A tryptophan on one of the target's helices was the most distinctive residue of the site, which also took in a nearby strand and a second helix. The target was a DUF5615 family PIN-like protein from Synechococcales, possibly just one domain of it, and the binder was a nanobody. Nothing was measured in a laboratory: every structure and outcome came from computation.

Target sequence: MHVGLAGAKDAAVFAHALARDQIVVTVNVGDFIRLAATIEVHPGVIALREAGLSAEQQWLRVQSACQLIQQRKDTDLINRVLEIQSEAVDVWHEIPAS

Starting nanobody: QVQLQESGGGLVQPGGSLRLSCTASESISSLIFIGWYRQISGKERELVARIWIRNGNIDYSDSVKGRFTITRDNTKNTVYLQMNSLKRGDTAVYYCNAMDLPGFLLNQIWGQGTQVTVSS

Modelled complex:
């Protein structure tokens, strides 16, 4: 499995996710943060910052992100970007800010 | 799209046991997690047990620890919930629940549910 797409494709992926109320997983952190900032309400983004991850490593990072989300009382990610910076470092952004 | 089918629900006396099954239409080895939620009448769905597929870690709610056991059989694409020492408070609709990642989009999946009734 791989995550991340070319820039113009990123906007199309995000639009598709918005229509289906689905969280996007991406390695193209900057572009998706910018896209999320232009949308009044979106279902959320999980962004993997680390470069050079194998497919298995990406899966482990996504699993860790899902565990973090599932620990919340509200298990959605509306208007948030969950940035996974490393195996042990995660950053939560409210984008756009309320 | 992965589909989930529950079976094994029914009527049982307090102190009794039941085993629920959830069969996936595709391989469970590719899921992020799979497990069970339940809905007690008048309440929101709550976690019962969940297996995180890649690392094998299992979550149990405190209310079922020591009484319920979740297991999996990857060759049958099935997870089981063994429920022992059942109490009247375990009466609920039990739902199989999973998460997968088709095409970089998280996809949460629910079965249709199976009724468990604990009554004398």
């Amino acid at each position: 499995m791989h995550v991340g797409l070319a820039g113009a494709k990123d906007a199309a992926v995000f639009a598709h996710a918005l229509a289906r109320d689905q969280i996007v997983v991406t390695v193209n952190v900057g572009d998706f943060i910018r896209l999320a900032a232009t949308i009044e309400v979106h279902p959320g983004v999980i962004a993997l910052r680390e470069a050079g991850l194998s497919a298995e490593q990406q899966w482990l990072r996504v699993q860790s992100a899902c565990q973090l989300i599932q620990q919340r009382k509200d298990t959605d990610l509306i208007n948030r970007v969950l940035e996974i910076q490393s195996e042990a470092v995660d950053v939560w952004h409210e984008i756009p800010a309320s | 799209q992965v589909q989930l089918q529950e079976s094994g629900g029914g009527l049982v006396q307090p102190g009794g046991s039941l085993r629920l099954s959830c069969t996936a239409s595709e391989s469970i080895s590719s899921l992020i997690f799979i497990g069970w939620y339940r809905q007690i009448s008048g309440k929101e769905r709550e976690l019962v047990a969940r297996i995180w597929i890649r690392n094998g870690n299992i979550d149990y709610s405190d209310s079922v620890k020591g009484r319920f056991t979740i297991t999996r059989d990857n060759t049958k694409n099935t997870v089981y919930l063994q429920m022992n020492s059942l109490k009247r408070g375990d009466t609920a609709v039990y739902y199989c629940n999973a998460m997968d990642l088709p095409g970089f989009l998280l996809n949460q999946i629910w079965g249709q549910g199976t009724q468990v009734t604990v009554s004398s």

Numbering ran sequentially along each chain rather than by an antibody scheme. Initially, the binder's CDR1 and CDR2 lay against the target helix carrying Trp59, Gln63, Cys66 and Gln70, while CDR3 formed backbone hydrogen bonds with the strand from Ile23 to Val25. Each candidate carried substitutions in the binder and was compared with the template, the best design up to that point.

The first candidate changed tryptophan 52 to glutamine and arginine 54 to lysine, both in CDR2, and was a poorer predicted binder. Trp52 had covered the target's Gln63, Cys66, Gln67 and Gln70, whereas glutamine reached only Gln63, with a hydrogen bond. Lys54 gained a salt bridge to the target's Glu56 but gave up contacts with Leu60 and Gln63. The new polar links apparently did not repay the lost coverage.

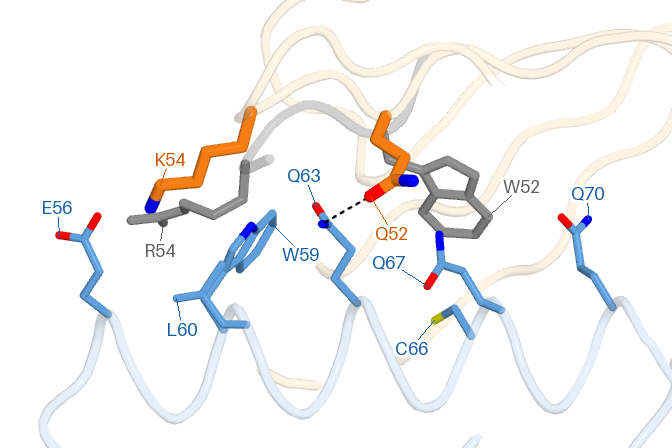
Tryptophan 52 to glutamine and arginine 54 to lysine beside target Glu56, Trp59 and Gln63, with old side chains gray, new ones orange and target residues blue. Each close-up shows one of several predicted models, with close polar atoms joined by dashes; the text counts only contacts that most of the models share.

In CDR3, phenylalanine 104 to leucine with leucine 106 to asparagine was strongly disfavored by the calculation, which could not place the binder reliably. Both original residues had bonded to the target strand through their backbones, and Leu106 had also rested against the target's Ile23 and Cys66. A polar amide probably suited that greasy spot badly, although the substitutions were not tested separately.

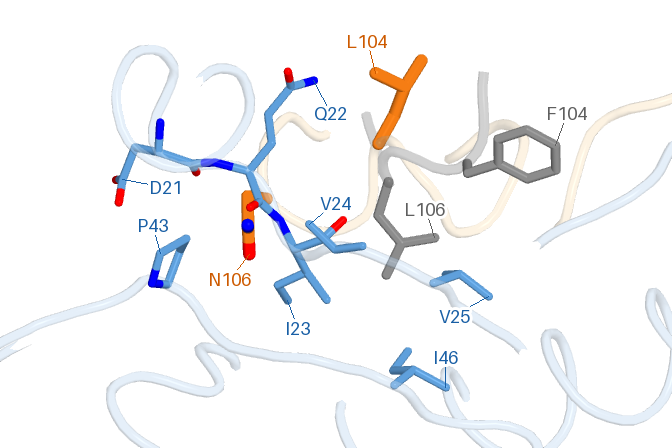
Phenylalanine 104 to leucine and leucine 106 to asparagine, overlaid on the earlier pose, near target Ile23, Val24 and Val25.

Isoleucine 32 to phenylalanine, in CDR1, was predicted to stabilize the complex. The ring kept isoleucine's contacts with the target's Trp59, Gln63 and Cys66 and added Val62, while the binder's Met99 came to touch Cys66. The larger side chain seemed to fill this mostly nonpolar stretch of helix more completely. This candidate became the template.

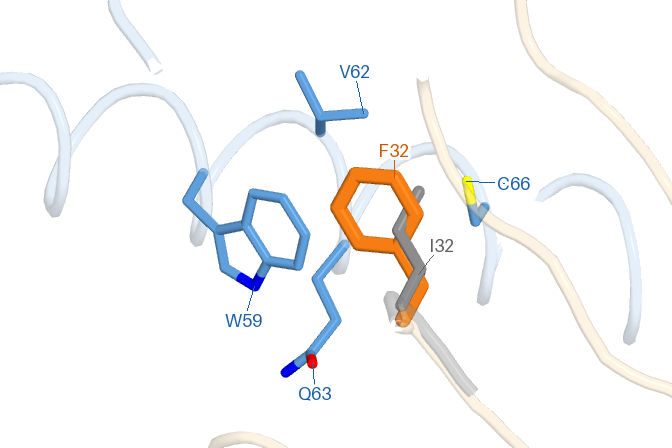
Isoleucine 32 to phenylalanine among target Trp59, Val62, Gln63 and Cys66.

Tryptophan 52 to glutamine, this time with arginine 54 to glycine, was predicted to impair binding severely. No dependable binding geometry emerged. In the template, Arg54 had formed a salt bridge with the target's Glu56 and leaned on Trp59. Glycine could do neither, which may explain why this pair cost more than the version with lysine, though the templates also differed.

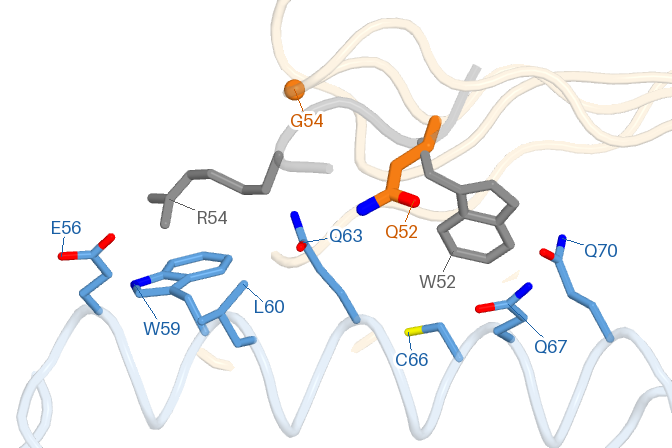
Tryptophan 52 to glutamine and arginine 54 to glycine near target Glu56, Trp59, Gln63 and Gln67.

Changing leucine 105 to aspartate in CDR3 gave a far poorer predicted binder, with no trustworthy position on the target. Leucine had lain against the target's Gln22 and Val24. Aspartate offered little nonpolar surface, and shielding its charge from water at that spot was probably costly.

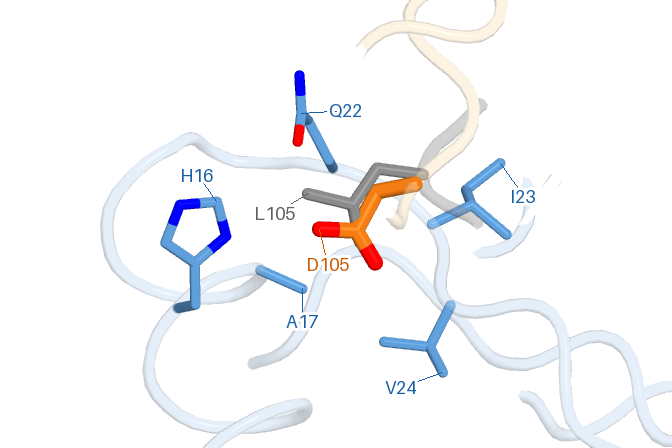
Leucine 105 to aspartate near target His16, Ala17, Gln22 and Val24.

Phenylalanine 33 to leucine in CDR1, together with asparagine 107 to serine in CDR3, outperformed the template in silico. Phe33 had pressed against the target's Gln70, while leucine only grazed Cys66 and Gln70. Residue 107 brushed the target's Gln22 both before and after. The gains appeared elsewhere: the binder's Tyr37, Glu44 and Asn55 met the target's Gln70, Lys73 and Trp59, respectively. Smaller side chains may have let the surfaces settle together, but neither substitution could be credited alone. Both were carried forward.

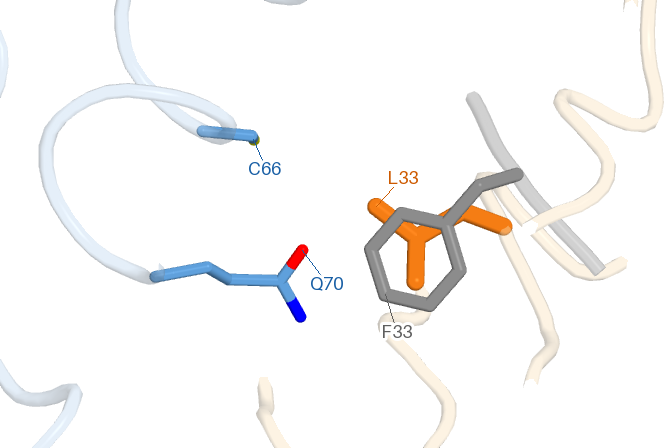
Phenylalanine 33 to leucine beside target Cys66 and Gln70.

The next candidate combined leucine 33 to arginine with aspartate 59 to asparagine in CDR2, and it underperformed badly in silico. Its placement on the target was uncertain. The binder's Leu33 had only skimmed the target's Cys66 and Gln70, as its Asp59 had Gln67, so lost contacts explained little. A long, charged arginine may have been hard to accommodate against the helix.

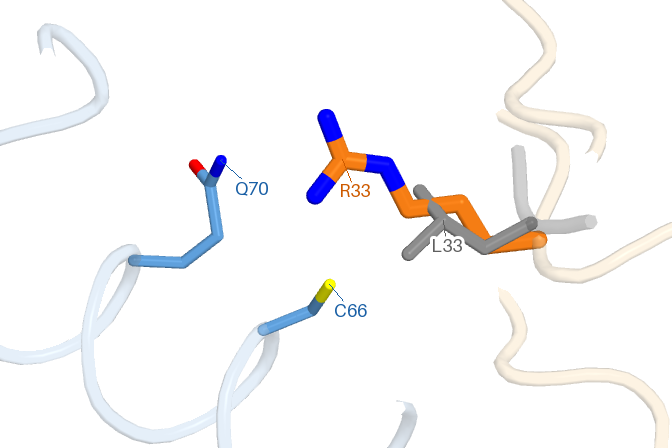
Leucine 33 to arginine beside target Cys66 and Gln70.

Returning leucine 33 to phenylalanine while changing methionine 99 to glutamate in CDR3 was predicted to destabilize the complex greatly. Phe33 regained its contact with the target's Gln70, but Glu99 hardly reached Cys66 and Gln70, where methionine had fitted closely. The recently gained contacts of the binder's Tyr37, Glu44 and Asn55 also vanished. Since earlier templates had tolerated Phe33, the glutamate was the likelier main cause.

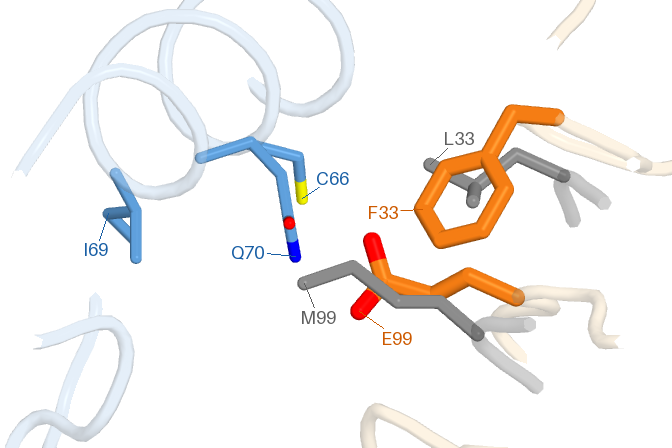
Leucine 33 to phenylalanine and methionine 99 to glutamate near target Cys66, Ile69 and Gln70.

Phenylalanine 104 to valine with leucine 105 to tyrosine was favored by the calculation. Val104 lost the side-chain contact with the target's Val25 but preserved the backbone hydrogen bond. Leu105 had touched the target's His16, Gln22 and Val24; tyrosine let go of Val24 and extended to Val13 and Ala17 on the second helix. That reach was a plausible source of the gain, though it was not isolated. The pair entered the template.

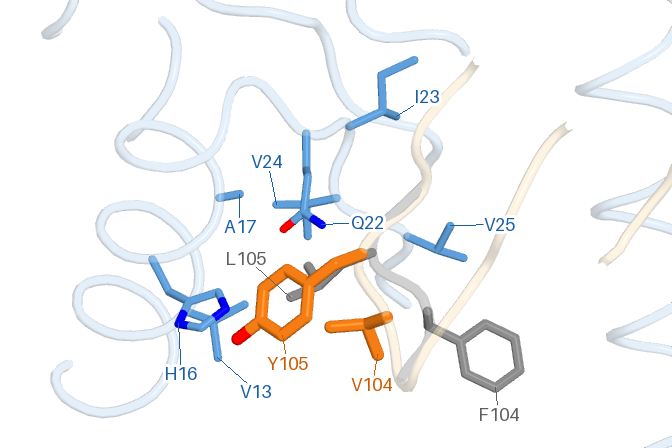
Phenylalanine 104 to valine and leucine 105 to tyrosine near target Val13, His16, Ala17 and Val25.

Tyrosine 105 to phenylalanine left predicted binding essentially unchanged. Phenylalanine met the same target residues, Val13, His16, Ala17 and Gln22, suggesting that the ring did the work and the hydroxyl added little. The template kept its tyrosine.

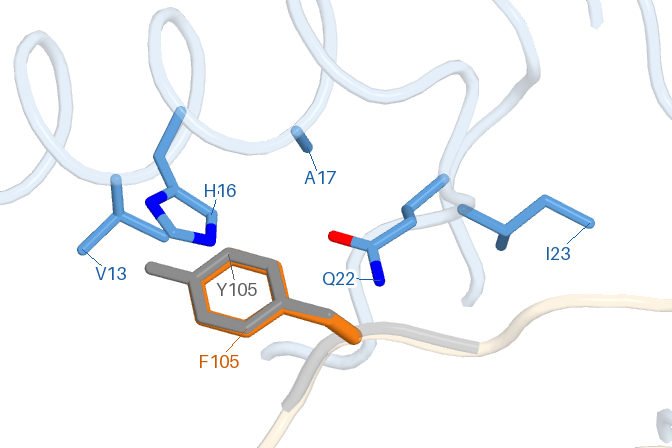
Tyrosine 105 to phenylalanine against target Val13, His16, Ala17 and Gln22.

With phenylalanine 32 changed to serine, the candidate was a much poorer predicted binder. Serine retained the target's Trp59 but lost Val62, Gln63 and Cys66, and the binder's Asn55 also parted from Trp59. A small polar group presumably left the space along the helix unfilled.

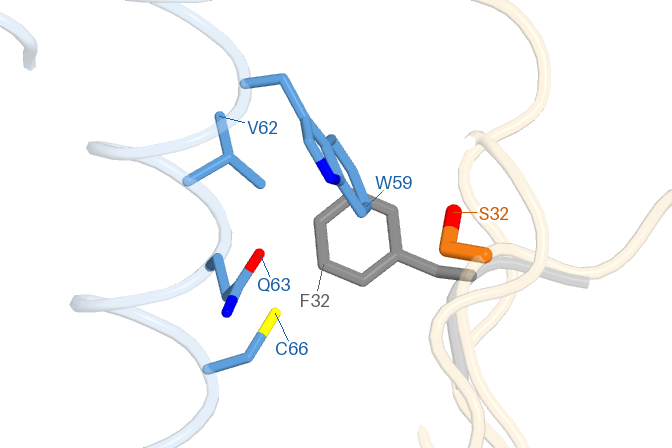
Phenylalanine 32 to serine near target Trp59, Val62, Gln63 and Cys66.

Tyrosine 105 to histidine plus leucine 106 to phenylalanine was heavily disfavored by the calculation. His105 traded nonpolar contact with the target's Val13 for a hydrogen bond to its backbone. Phe106 kept leucine's contacts and added the target's Val25 and Ile46, so the contacts alone did not explain the loss. Histidine may have been too polar, or phenylalanine too bulky beside the strand.

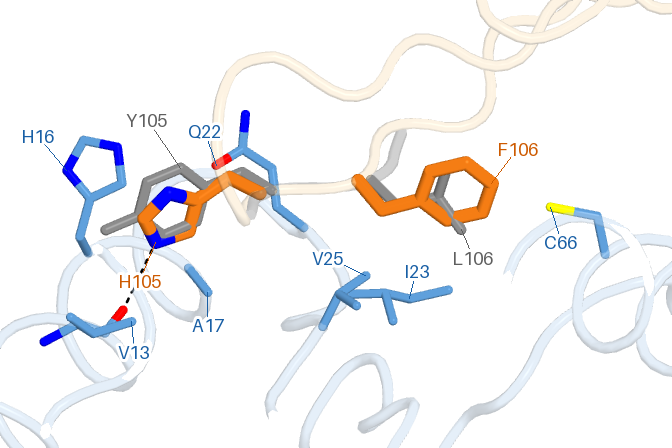
Tyrosine 105 to histidine and leucine 106 to phenylalanine near target Val13, His16, Ile23 and Val25.

Phenylalanine 32 to valine and methionine 99 to threonine together were predicted to impair binding sharply. Val32 made only glancing contact with the target's Trp59 and Cys66, and Thr99 with Cys66 and Gln70. The binder's Leu106 also shifted from the target's Cys66 to Val25. Both short, branched side chains seemed unable to span the gap to the helix.

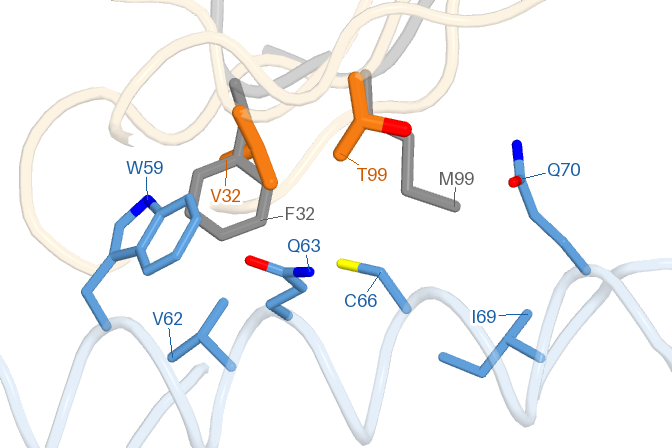
Phenylalanine 32 to valine and methionine 99 to threonine along target Trp59, Val62, Cys66 and Gln70.

Phenylalanine 32 to alanine fell far short of the template in silico. Like serine, alanine held on to the target's Trp59 alone, and a new contact between the binder's Met99 and the target's Ile69 did not compensate. Because alanine was nonpolar, the shared problem appeared to be missing volume.

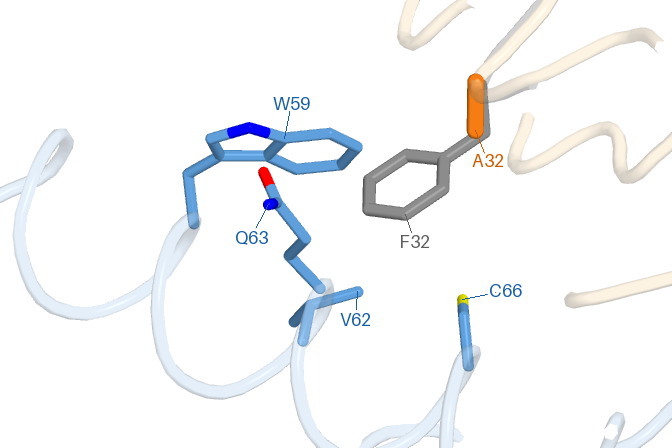
Phenylalanine 32 to alanine near target Trp59, Val62, Gln63 and Cys66.

For leucine 33 to aspartate, the prediction was a greatly destabilized complex. Aspartate hydrogen bonded to the target's Gln70, against which leucine had rested. However, the binder's Gln108 lost its own bond to Gln70, and Trp52 and Asn55 drew away from the target's Trp59. As with arginine here, a charge seemed to disturb the surrounding fit.

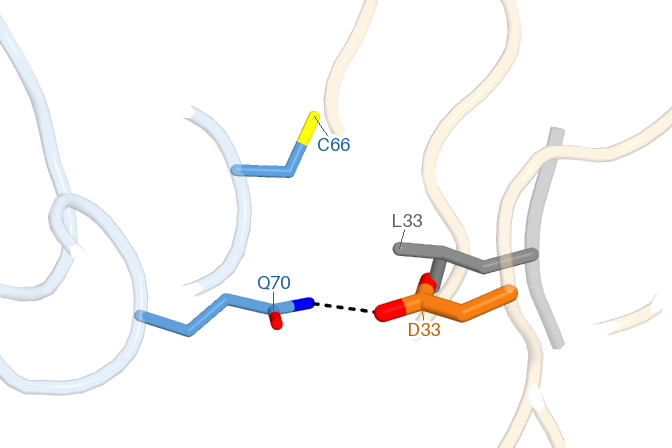
Leucine 33 to aspartate beside target Cys66 and Gln70.

Valine 104 to phenylalanine with tyrosine 105 to arginine was disfavored by the calculation. Phe104 recovered side-chain contact with the target's Val25. Arg105 hydrogen bonded to the target's His16 and Gln22 and still lay over Ala17, but no longer reached Val13. Its long carbon chain may have replaced the ring in part, which aspartate could not have done, though the accompanying substitution blurred the comparison.

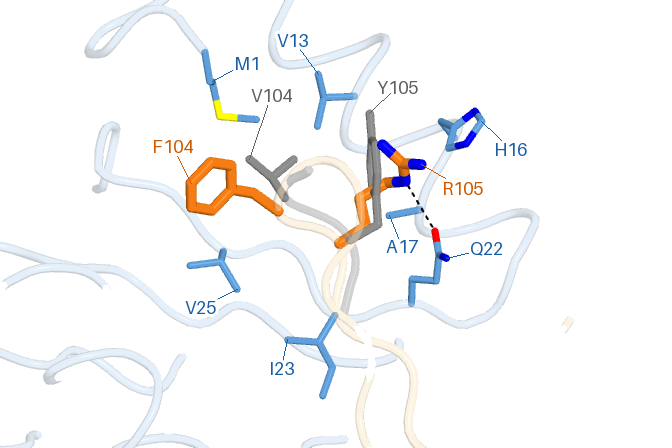
Valine 104 to phenylalanine and tyrosine 105 to arginine near target Val13, His16, Gln22 and Val25.

Phenylalanine 32 to leucine underperformed in silico. Leucine touched the target's Met1 instead of Trp59, Val62, Gln63 and Cys66, and the binder's Leu106 lost contact with Cys66. The penalty was milder than with serine or alanine, consistent with nonpolar bulk helping and a flat ring fitting best.

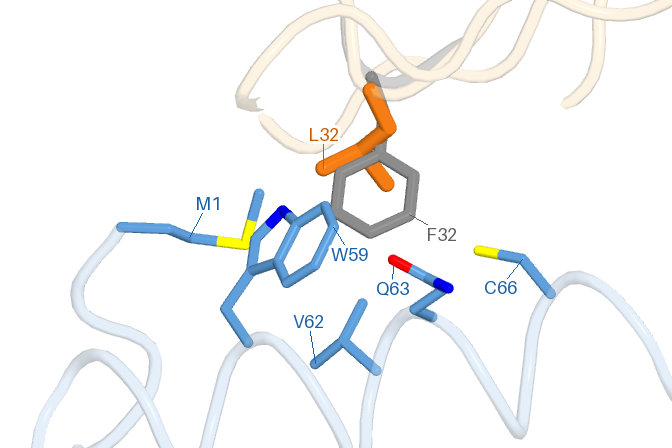
Phenylalanine 32 to leucine with target Met1, Trp59, Val62 and Cys66.

The best design overall was therefore the template that had gained Phe32, Leu33, Val104, Tyr105 and Ser107. It was a far better predicted binder than the starting nanobody, and its interface was modelled with confidence.

Final nanobody: QVQLQESGGGLVQPGGSLRLSCTASESISSLFLIGWYRQISGKERELVARIWIRNGNIDYSDSVKGRFTITRDNTKNTVYLQMNSLKRGDTAVYYCNAMDLPGVYLSQIWGQGTQVTVSS

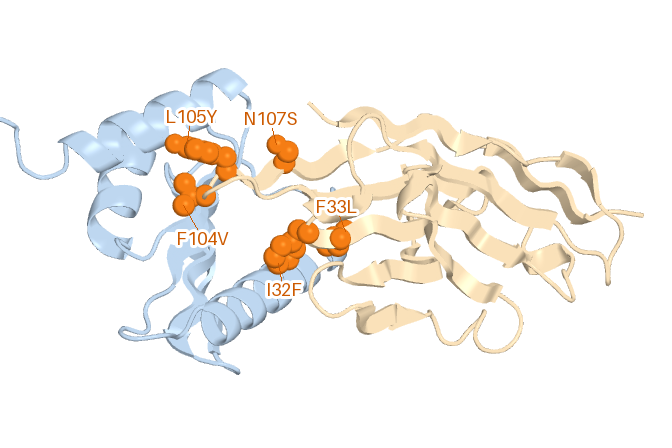
The final complex, with the target pale blue, the binder pale orange and side chains that differ from the start as orange spheres.

Against this target, the predictions favored large nonpolar side chains on the two helices, with backbone pairing along the strand. The best-supported preferences were phenylalanine at binder position 32, covering the target's Trp59, Val62, Gln63 and Cys66, and tyrosine or phenylalanine at 105, covering Val13, His16, Ala17 and Gln22. Paired substitutions gave less direct support for keeping the binder's Trp52 and Met99 on the Trp59 helix, Arg54 opposite the target's Glu56, and Leu106 against its Ile23 and Cys66. Position 104 bonded through its backbone and accepted valine or phenylalanine, while leucine at 33 and serine at 107 were favored as a pair.

The calculations argued against small residues at binder position 32, aspartate at 33 or 105 and, less certainly, other charged or polar replacements at 33, 52, 99, 105 and 106. Polar contacts did surround the target's Gln70 and Lys73 in the final model, but candidates that traded nonpolar coverage for a new hydrogen bond were consistently poorer predicted binders.